The starting design is an antibody Fv, a paired heavy and light variable domain, and it sits in no reliably predicted position on its target, heat shock protein 15.

Target sequence: MRAKEPKDDDKVRLDKWLWAARFYKTRALAKEAIEGGKVHHQGDRCKPSKEPRVGDEYVIRAGFDERTVVVRALSVVRRGAPEAQALYEETAESLARREEAAALRKAGALGVQTDGRPTKKQRRQIQSFRGGQD

Starting design: VH: EVQLVESGGGLVKPGGSLKLSCAASGFTFSIYPMSWVRQTPEKRLELVAHIKANSNNKYYPDTVKGRFTISRDNAKNTLYLQMSSLKSEDTAMYYCTRFEFGKNRKDYWGQGTTLTVSS VL: DIVMTQSHKFMSTSVGDRVSITCKASQDIRKQLAWYQQRPGQSPKLLIYSATNRYTGVPDRFTGSGSGTDFTFTISSVQAEDLAVYYCQQYYLILWTFGGGTKLEIK

Modelled complex:
Amino acid sequence: MRAKEPKDDDKVRLDKWLWAARFYKTRALAKEAIEGGKVHHQGDRCKPSKEPRVGDEYVIRAGFDERTVVVRALSVVRRGAPEAQALYEETAESLARREEAAALRKAGALGVQTDGRPTKKQRRQIQSFRGGQD
Amino acid sequence: EVQLVESGGGLVKPGGSLKLSCAASGFTFSIYPMSWVRQTPEKRLELVAHIKANSNNKYYPDTVKGRFTISRDNAKNTLYLQMSSLKSEDTAMYYCTRFEFGKNRKDYWGQGTTLTVSS
Amino acid sequence: DIVMTQSHKFMSTSVGDRVSITCKASQDIRKQLAWYQQRPGQSPKLLIYSATNRYTGVPDRFTGSGSGTDFTFTISSVQAEDLAVYYCQQYYLILWTFGGGTKLEIK
């Protein structure tokens, strides 16, 4: 039973919600990602027409990032980043994983080795890279 | 163990300003959203500010919007609430909180710090 | 904003009795509802989340029910330590709101 607004014909599709939440730049890309298995709910693949509900948890892959998010609000309108981020809350574990993965990609791109003999330049780059947070 | 310790409360005249602090320990502060919740003398509970972990996105109810600013210093593991244009109805105990949403709900509350706004 | 209404500000009961506290939301919040207990001189403590799930360490005499707009918190056999104020809280929106509280008095 739907208790109040929205009307049952105003049901929000997952592809539109992902686009409104700014996980994908276009609704077509969101649909493509869902059909390509980039979006999971409770370990299962989704359909673009799935109706997300507040409290649902999704795993969303976009580019290098995988985010686990909880739906906090529904919308069919794509606004700016602050409004889009009000539609969901990323889990703390998911955020920690993404930040660690990003740091490792940057260290790998700088050619940093873990053999105990990094160059003096590489040590500074690692420290600068990590120290650039907060 | 998770600890949240508020400080900076006191007596302020109407129109005045005050900054509250919350020292956090026992967890990786930078990855958690944080909030301020107040309890009025009438025992009513109100969220007054919420800040996301990995962005500067901040959220306020209309009762304090434009007067209160939440902020965080992740290097110091400290949450702040800057309050200005204070009114008598801002008199309350202010709690620093860490709420988690999703299938595994967890709550942490500090012991609170008291603000009194009185002539 | 979503307004959370607890129609009774005070309720009086005896040890061993069953008591129920109600909460009404101004709109459908599905099951995104929590119940808190606040004993004198303490911070609020989470008892129930998702309308029906007991938080870790919460005794089974505390239960929650409902969905949508109408919610009930029940203590099946009241104990003396249950003297407290009980609050409902919606977390359906990112700006969550609390009910006005119901003070349970033990005779």

Every structure and effect described here comes from comparing computed models of the complex, and none has been measured. Binder residues carry H: or L: for the heavy or light chain, and target residues have no prefix. Numbering runs sequentially along each chain rather than following an antibody scheme.

We begin with H:K52Q in CDR-H2, where the lysine has no contacts we can assign. Binding to the target rises, per the model. The glutamine hydrogen-bonds to the backbone of Y88, in a target strand. Strands can offer exposed backbone groups to a neutral amide, so this bond plausibly helps fix the binder in place. The mutant becomes the best design so far.

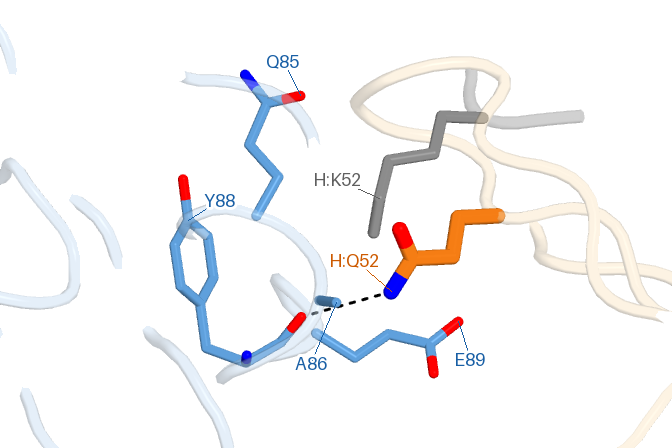
H:K52Q with Q85, A86, Y88 and E89; in the close-ups, the old side chain is gray, the new one orange and the target's residues blue. The close-ups each come from a single predicted structure, whose polar contacts are dashed; only those that persist from model to model count as bonds in the text.

H:R98K changes an arginine at the base of CDR-H3 that makes no consistent contact with the target. The replacement is predicted to strongly disfavor binding. The mutant has no dependable pose, and we keep the arginine. Contacts do not explain the loss, though arginine here often braces the loop in antibodies, a job lysine may do poorly.

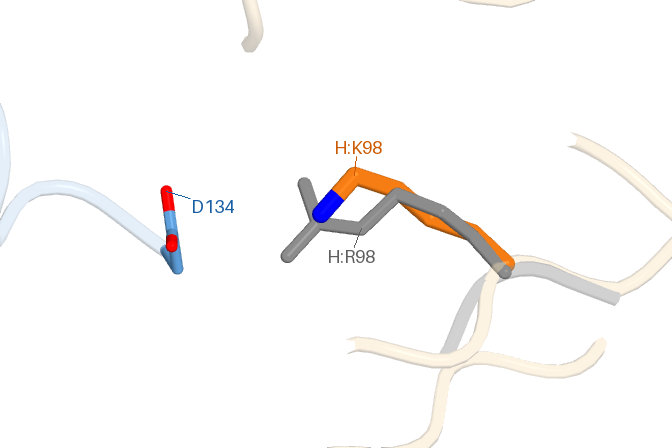
H:R98K overlaid on the earlier design's pose, with D134.

L:L95F enlarges a CDR-L3 leucine that also lacks a regular target partner. As a result, computed affinity decreases sharply. The binder can no longer be placed with confidence, so the leucine stays. Perhaps the ring crowds neighboring loops, but the contacts offer no explanation.

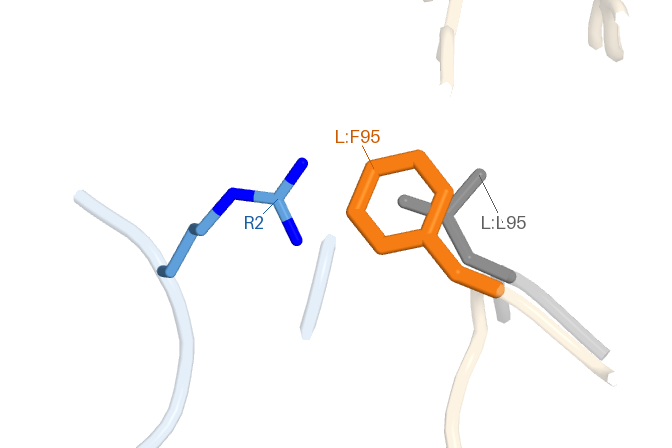
L:L95F overlaid on the earlier design's pose, with R2.

H:Q52N shortens the side chain that hydrogen-bonds to the Y88 backbone. Introduced into the best design so far, it produces a large predicted loss in binding. The pose becomes uncertain, and we retain glutamine. Asparagine has the same amide but one less methylene, which suggests that reach matters as well as chemistry.

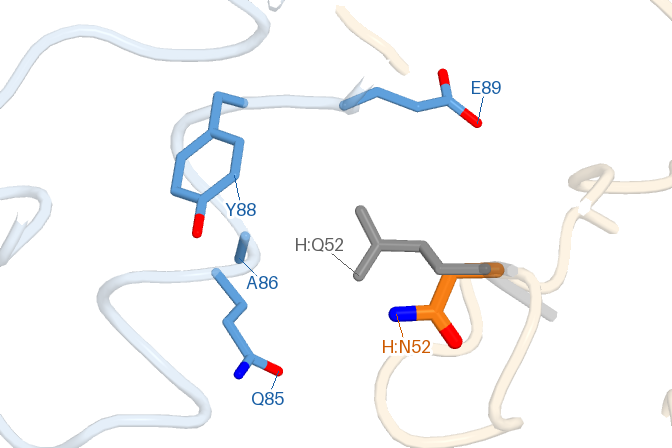
H:Q52N with Q85, A86, Y88 and E89.

The next mutant combines H:Y32Q in CDR-H1 with L:Y92W in CDR-L3. The heavy-chain tyrosine rests against A92, and the light-chain one against V54. The mutant's modelled affinity sinks below that of the best design so far. No clear pose emerges, and both tyrosines stay. Glutamine may cover the alanine poorly, or tryptophan may be too bulky beside the valine; we cannot separate the two.

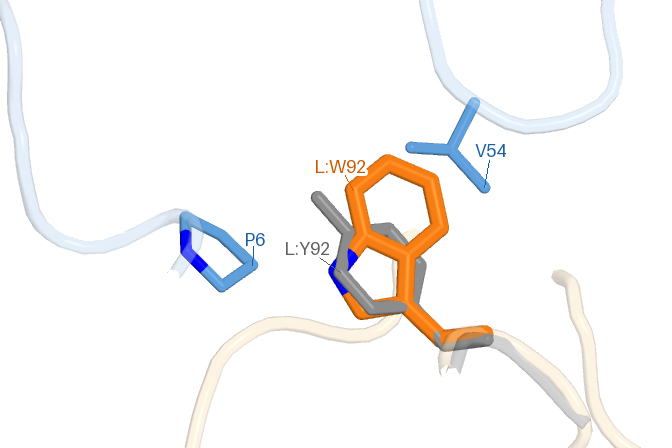
L:Y92W overlaid on the earlier design's pose, with P6 and V54.

Now we try H:P33K, replacing a CDR-H1 proline that lies against E89. Binding drops steeply, per the model. Although lysine could in principle pair with the glutamate, the mutant finds no settled position and is discarded. The compact, rigid proline probably provides a fit or loop shape that a long, flexible chain cannot.

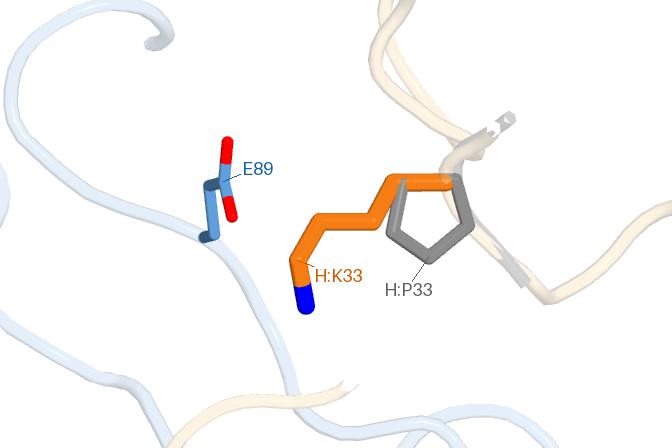
H:P33K with E89.

H:I31V and H:F101T come together. The CDR-H1 isoleucine touches A92, L95 and A96 on a target helix, while the CDR-H3 phenylalanine lies against R72 and E89. The pair favors binding in the prediction. The valine keeps the same helical partners, the threonine meets V70 and E89, and H:H50 gains a hydrogen bond to E89. Removing the ring may let the heavy chain settle around that glutamate, although neither replacement is tested alone. Both are carried forward.

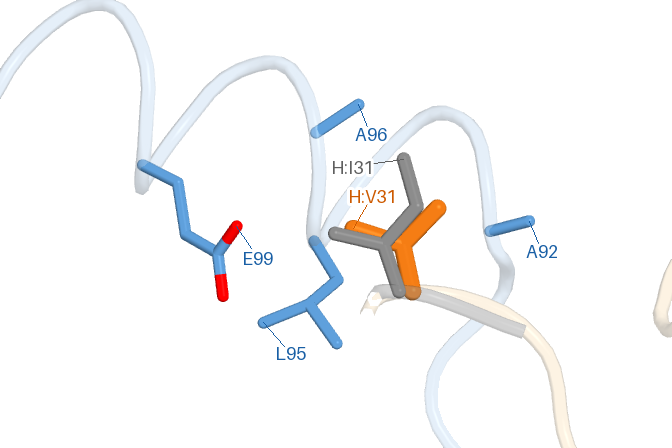
H:I31V with A92, L95, A96 and E99, the old binder overlaid on the new pose.

H:N57V replaces a CDR-H2 asparagine that hydrogen-bonds to the backbone of P82. As a result, predicted affinity increases. The valine nestles against Q85 and A86 in the same helix, and H:Q52 now also leans on E89, while a backbone hydrogen bond between L:Y91 and R72 disappears. Close nonpolar packing seems to be worth more here than the hydrogen bonds given up. We keep the valine.

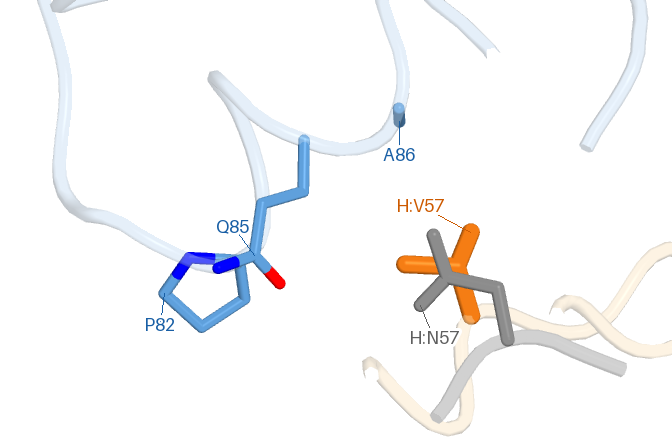
H:N57V with P82, Q85 and A86.

L:Q32L alters a CDR-L1 glutamine that only grazes G55. In the best design so far, it produces a computed gain in binding. The leucine brushes both V54 and G55. A nonpolar side chain may suit this small, uncharged patch, but such light contact is only a partial explanation. This replacement is also kept.

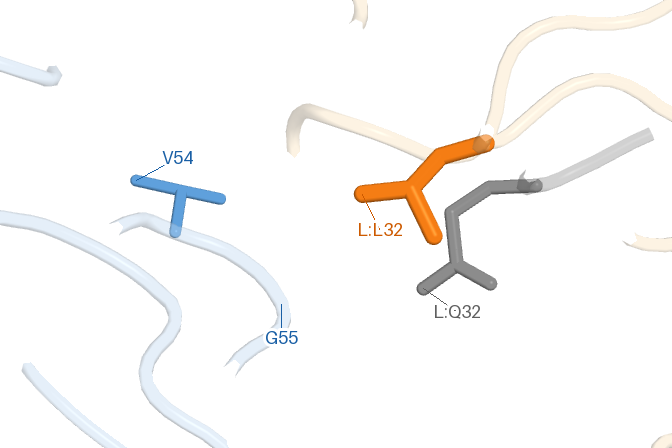
L:Q32L with V54 and G55.

H:N56R puts a long, charged side chain in place of a CDR-H2 asparagine that just reaches Q85. The mutant's modelled affinity stays about level with that of the best design so far. Arginine likewise only skims Q85, and H:Q52 loses its packing against E89. The new charge finds no partner and apparently adds little, so asparagine remains.

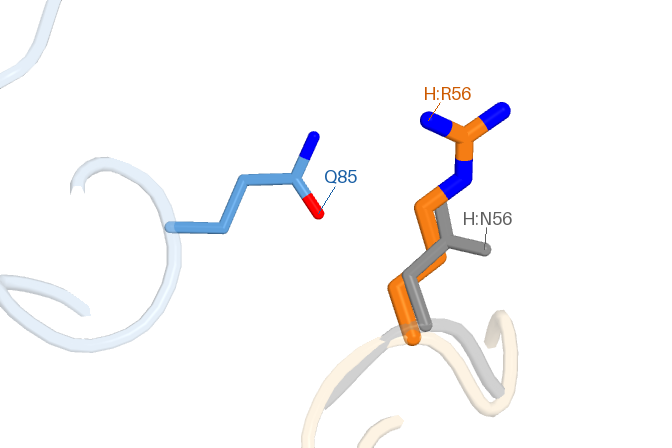
H:N56R with Q85.

We next try L:R30N in CDR-L1. This arginine forms a salt bridge with D56, hydrogen-bonds to the V54 backbone and lies against R53, despite their shared positive charge. Binding falls, per the model. Asparagine makes just a hydrogen bond to R53. Relief from repulsion probably cannot repay the lost salt bridge and backbone bond, and we keep the arginine.

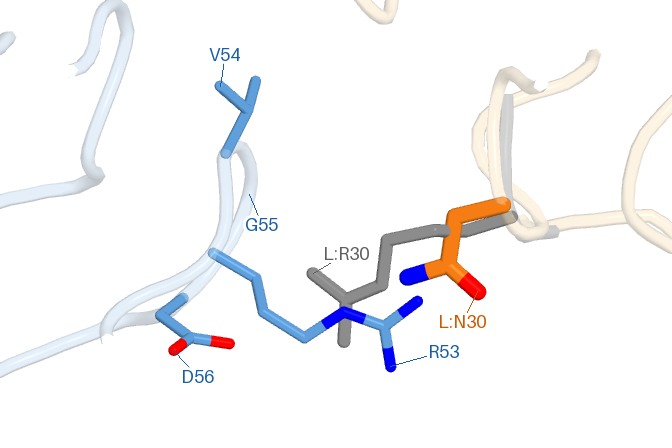
L:R30N with R53, V54, G55 and D56.

H:F27N is paired with L:I94D. The heavy-chain phenylalanine has no persistent target contact, while the CDR-L3 isoleucine rests on R72. Together the replacements are predicted to disfavor binding. The aspartate keeps that packing and adds a salt bridge to R72, but the bond from H:H50 to E89 is lost, and H:N27 still has no regular partner. The new charge may disturb the surroundings of E89, or losing the phenylalanine may loosen CDR-H1. A new salt bridge does not guarantee a better mutant, and neither replacement is kept.

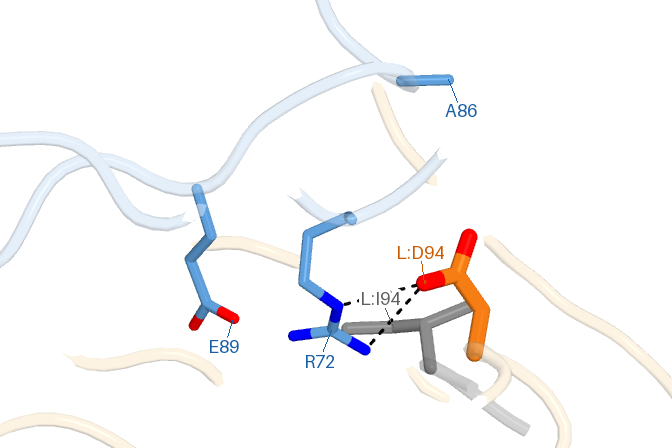
L:I94D with R72, A86 and E89.

H:F99Y in CDR-H3 comes with L:Y91A in CDR-L3. The phenylalanine lightly touches R72 and E89, and the tyrosine grazes R72. With both replacements, computed affinity increases. H:Y99 keeps the same faint contacts and L:A91 has no lasting ones, but the pose shifts: H:T101 now packs against E90, L:L93 against V54 and L:W96 against R72. The benefit probably comes from this reseating, which either replacement or both could cause. Both go forward.

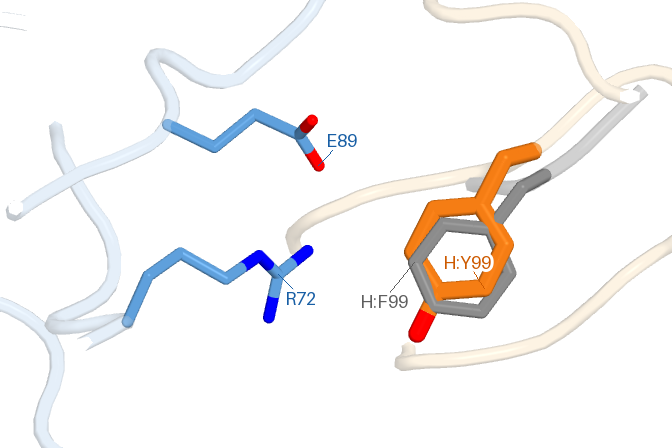
H:F99Y with R72 and E89.

H:Q52L and H:N56L place leucines in CDR-H2. The glutamine bonds to the Y88 backbone and leans on E89, while the asparagine only brushes Q85. Introduced into the best design so far, the pair produces a large predicted loss in binding. The binder adopts a different pose, with H:L52 against L95 and E99, and H:L56 without a consistent contact. Leucine's side chain cannot hydrogen-bond, so losing the Y88 anchor is a likely cause, consistent with the lysine and asparagine results at H:52. The other leucine may also contribute. Both are rejected.

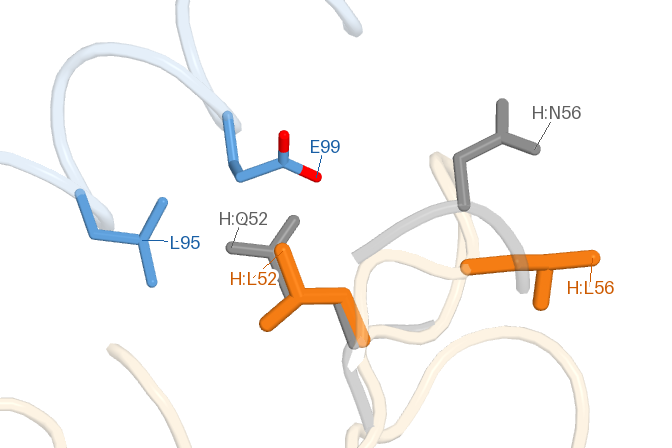
H:Q52L and H:N56L with L95 and E99, the old binder overlaid on the new pose.

The best design overall therefore carries H:I31V, H:K52Q, H:N57V, H:F99Y, H:F101T, L:Q32L and L:Y91A. It has a confidently modelled interface and is predicted to bind far better than the starting design.

Final design: VH: EVQLVESGGGLVKPGGSLKLSCAASGFTFSVYPMSWVRQTPEKRLELVAHIQANSNVKYYPDTVKGRFTISRDNAKNTLYLQMSSLKSEDTAMYYCTRYETGKNRKDYWGQGTTLTVSS VL: DIVMTQSHKFMSTSVGDRVSITCKASQDIRKLLAWYQQRPGQSPKLLIYSATNRYTGVPDRFTGSGSGTDFTFTISSVQAEDLAVYYCQQAYLILWTFGGGTKLEIK

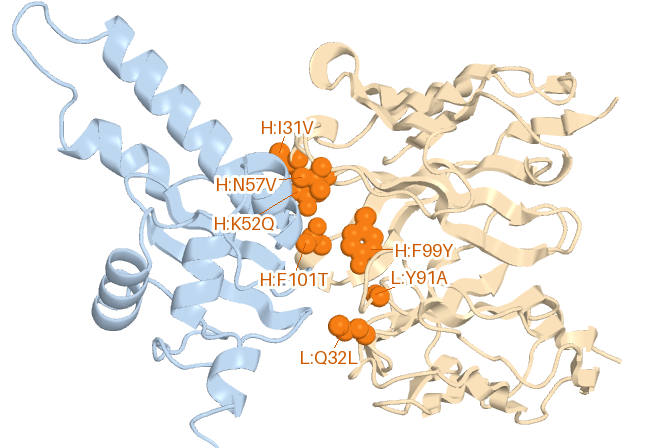
The whole final complex, with the target pale blue, the binder pale orange and side chains that differ from the start as orange spheres.

For this target, the predictions favor a heavy chain gathered around the Y88–E90 strand. Glutamine at H:52 reaches the Y88 backbone, H:H50 and H:T101 hydrogen-bond to E89, and the compact H:P33 rests against it. The flanking helices suit nonpolar packing, from H:V57 on Q85 and A86 and from H:V31 and H:Y32 around A92, with H:Y59 adding a bond to the A86 backbone. On the light chain, the models favor a long, positive side chain at L:30 for D56 and the V54 backbone, aromatic or aliphatic groups at L:32, L:92 and L:93 near V54, and L:W96 against R72.

The predictions argue against shortening H:Q52, putting lysine at H:33 or trading away the salt bridge of L:R30. They also warn against treating H:R98 and L:L95 as free to change: neither has a steady target contact, yet a conservative replacement of either costs the design its modelled pose.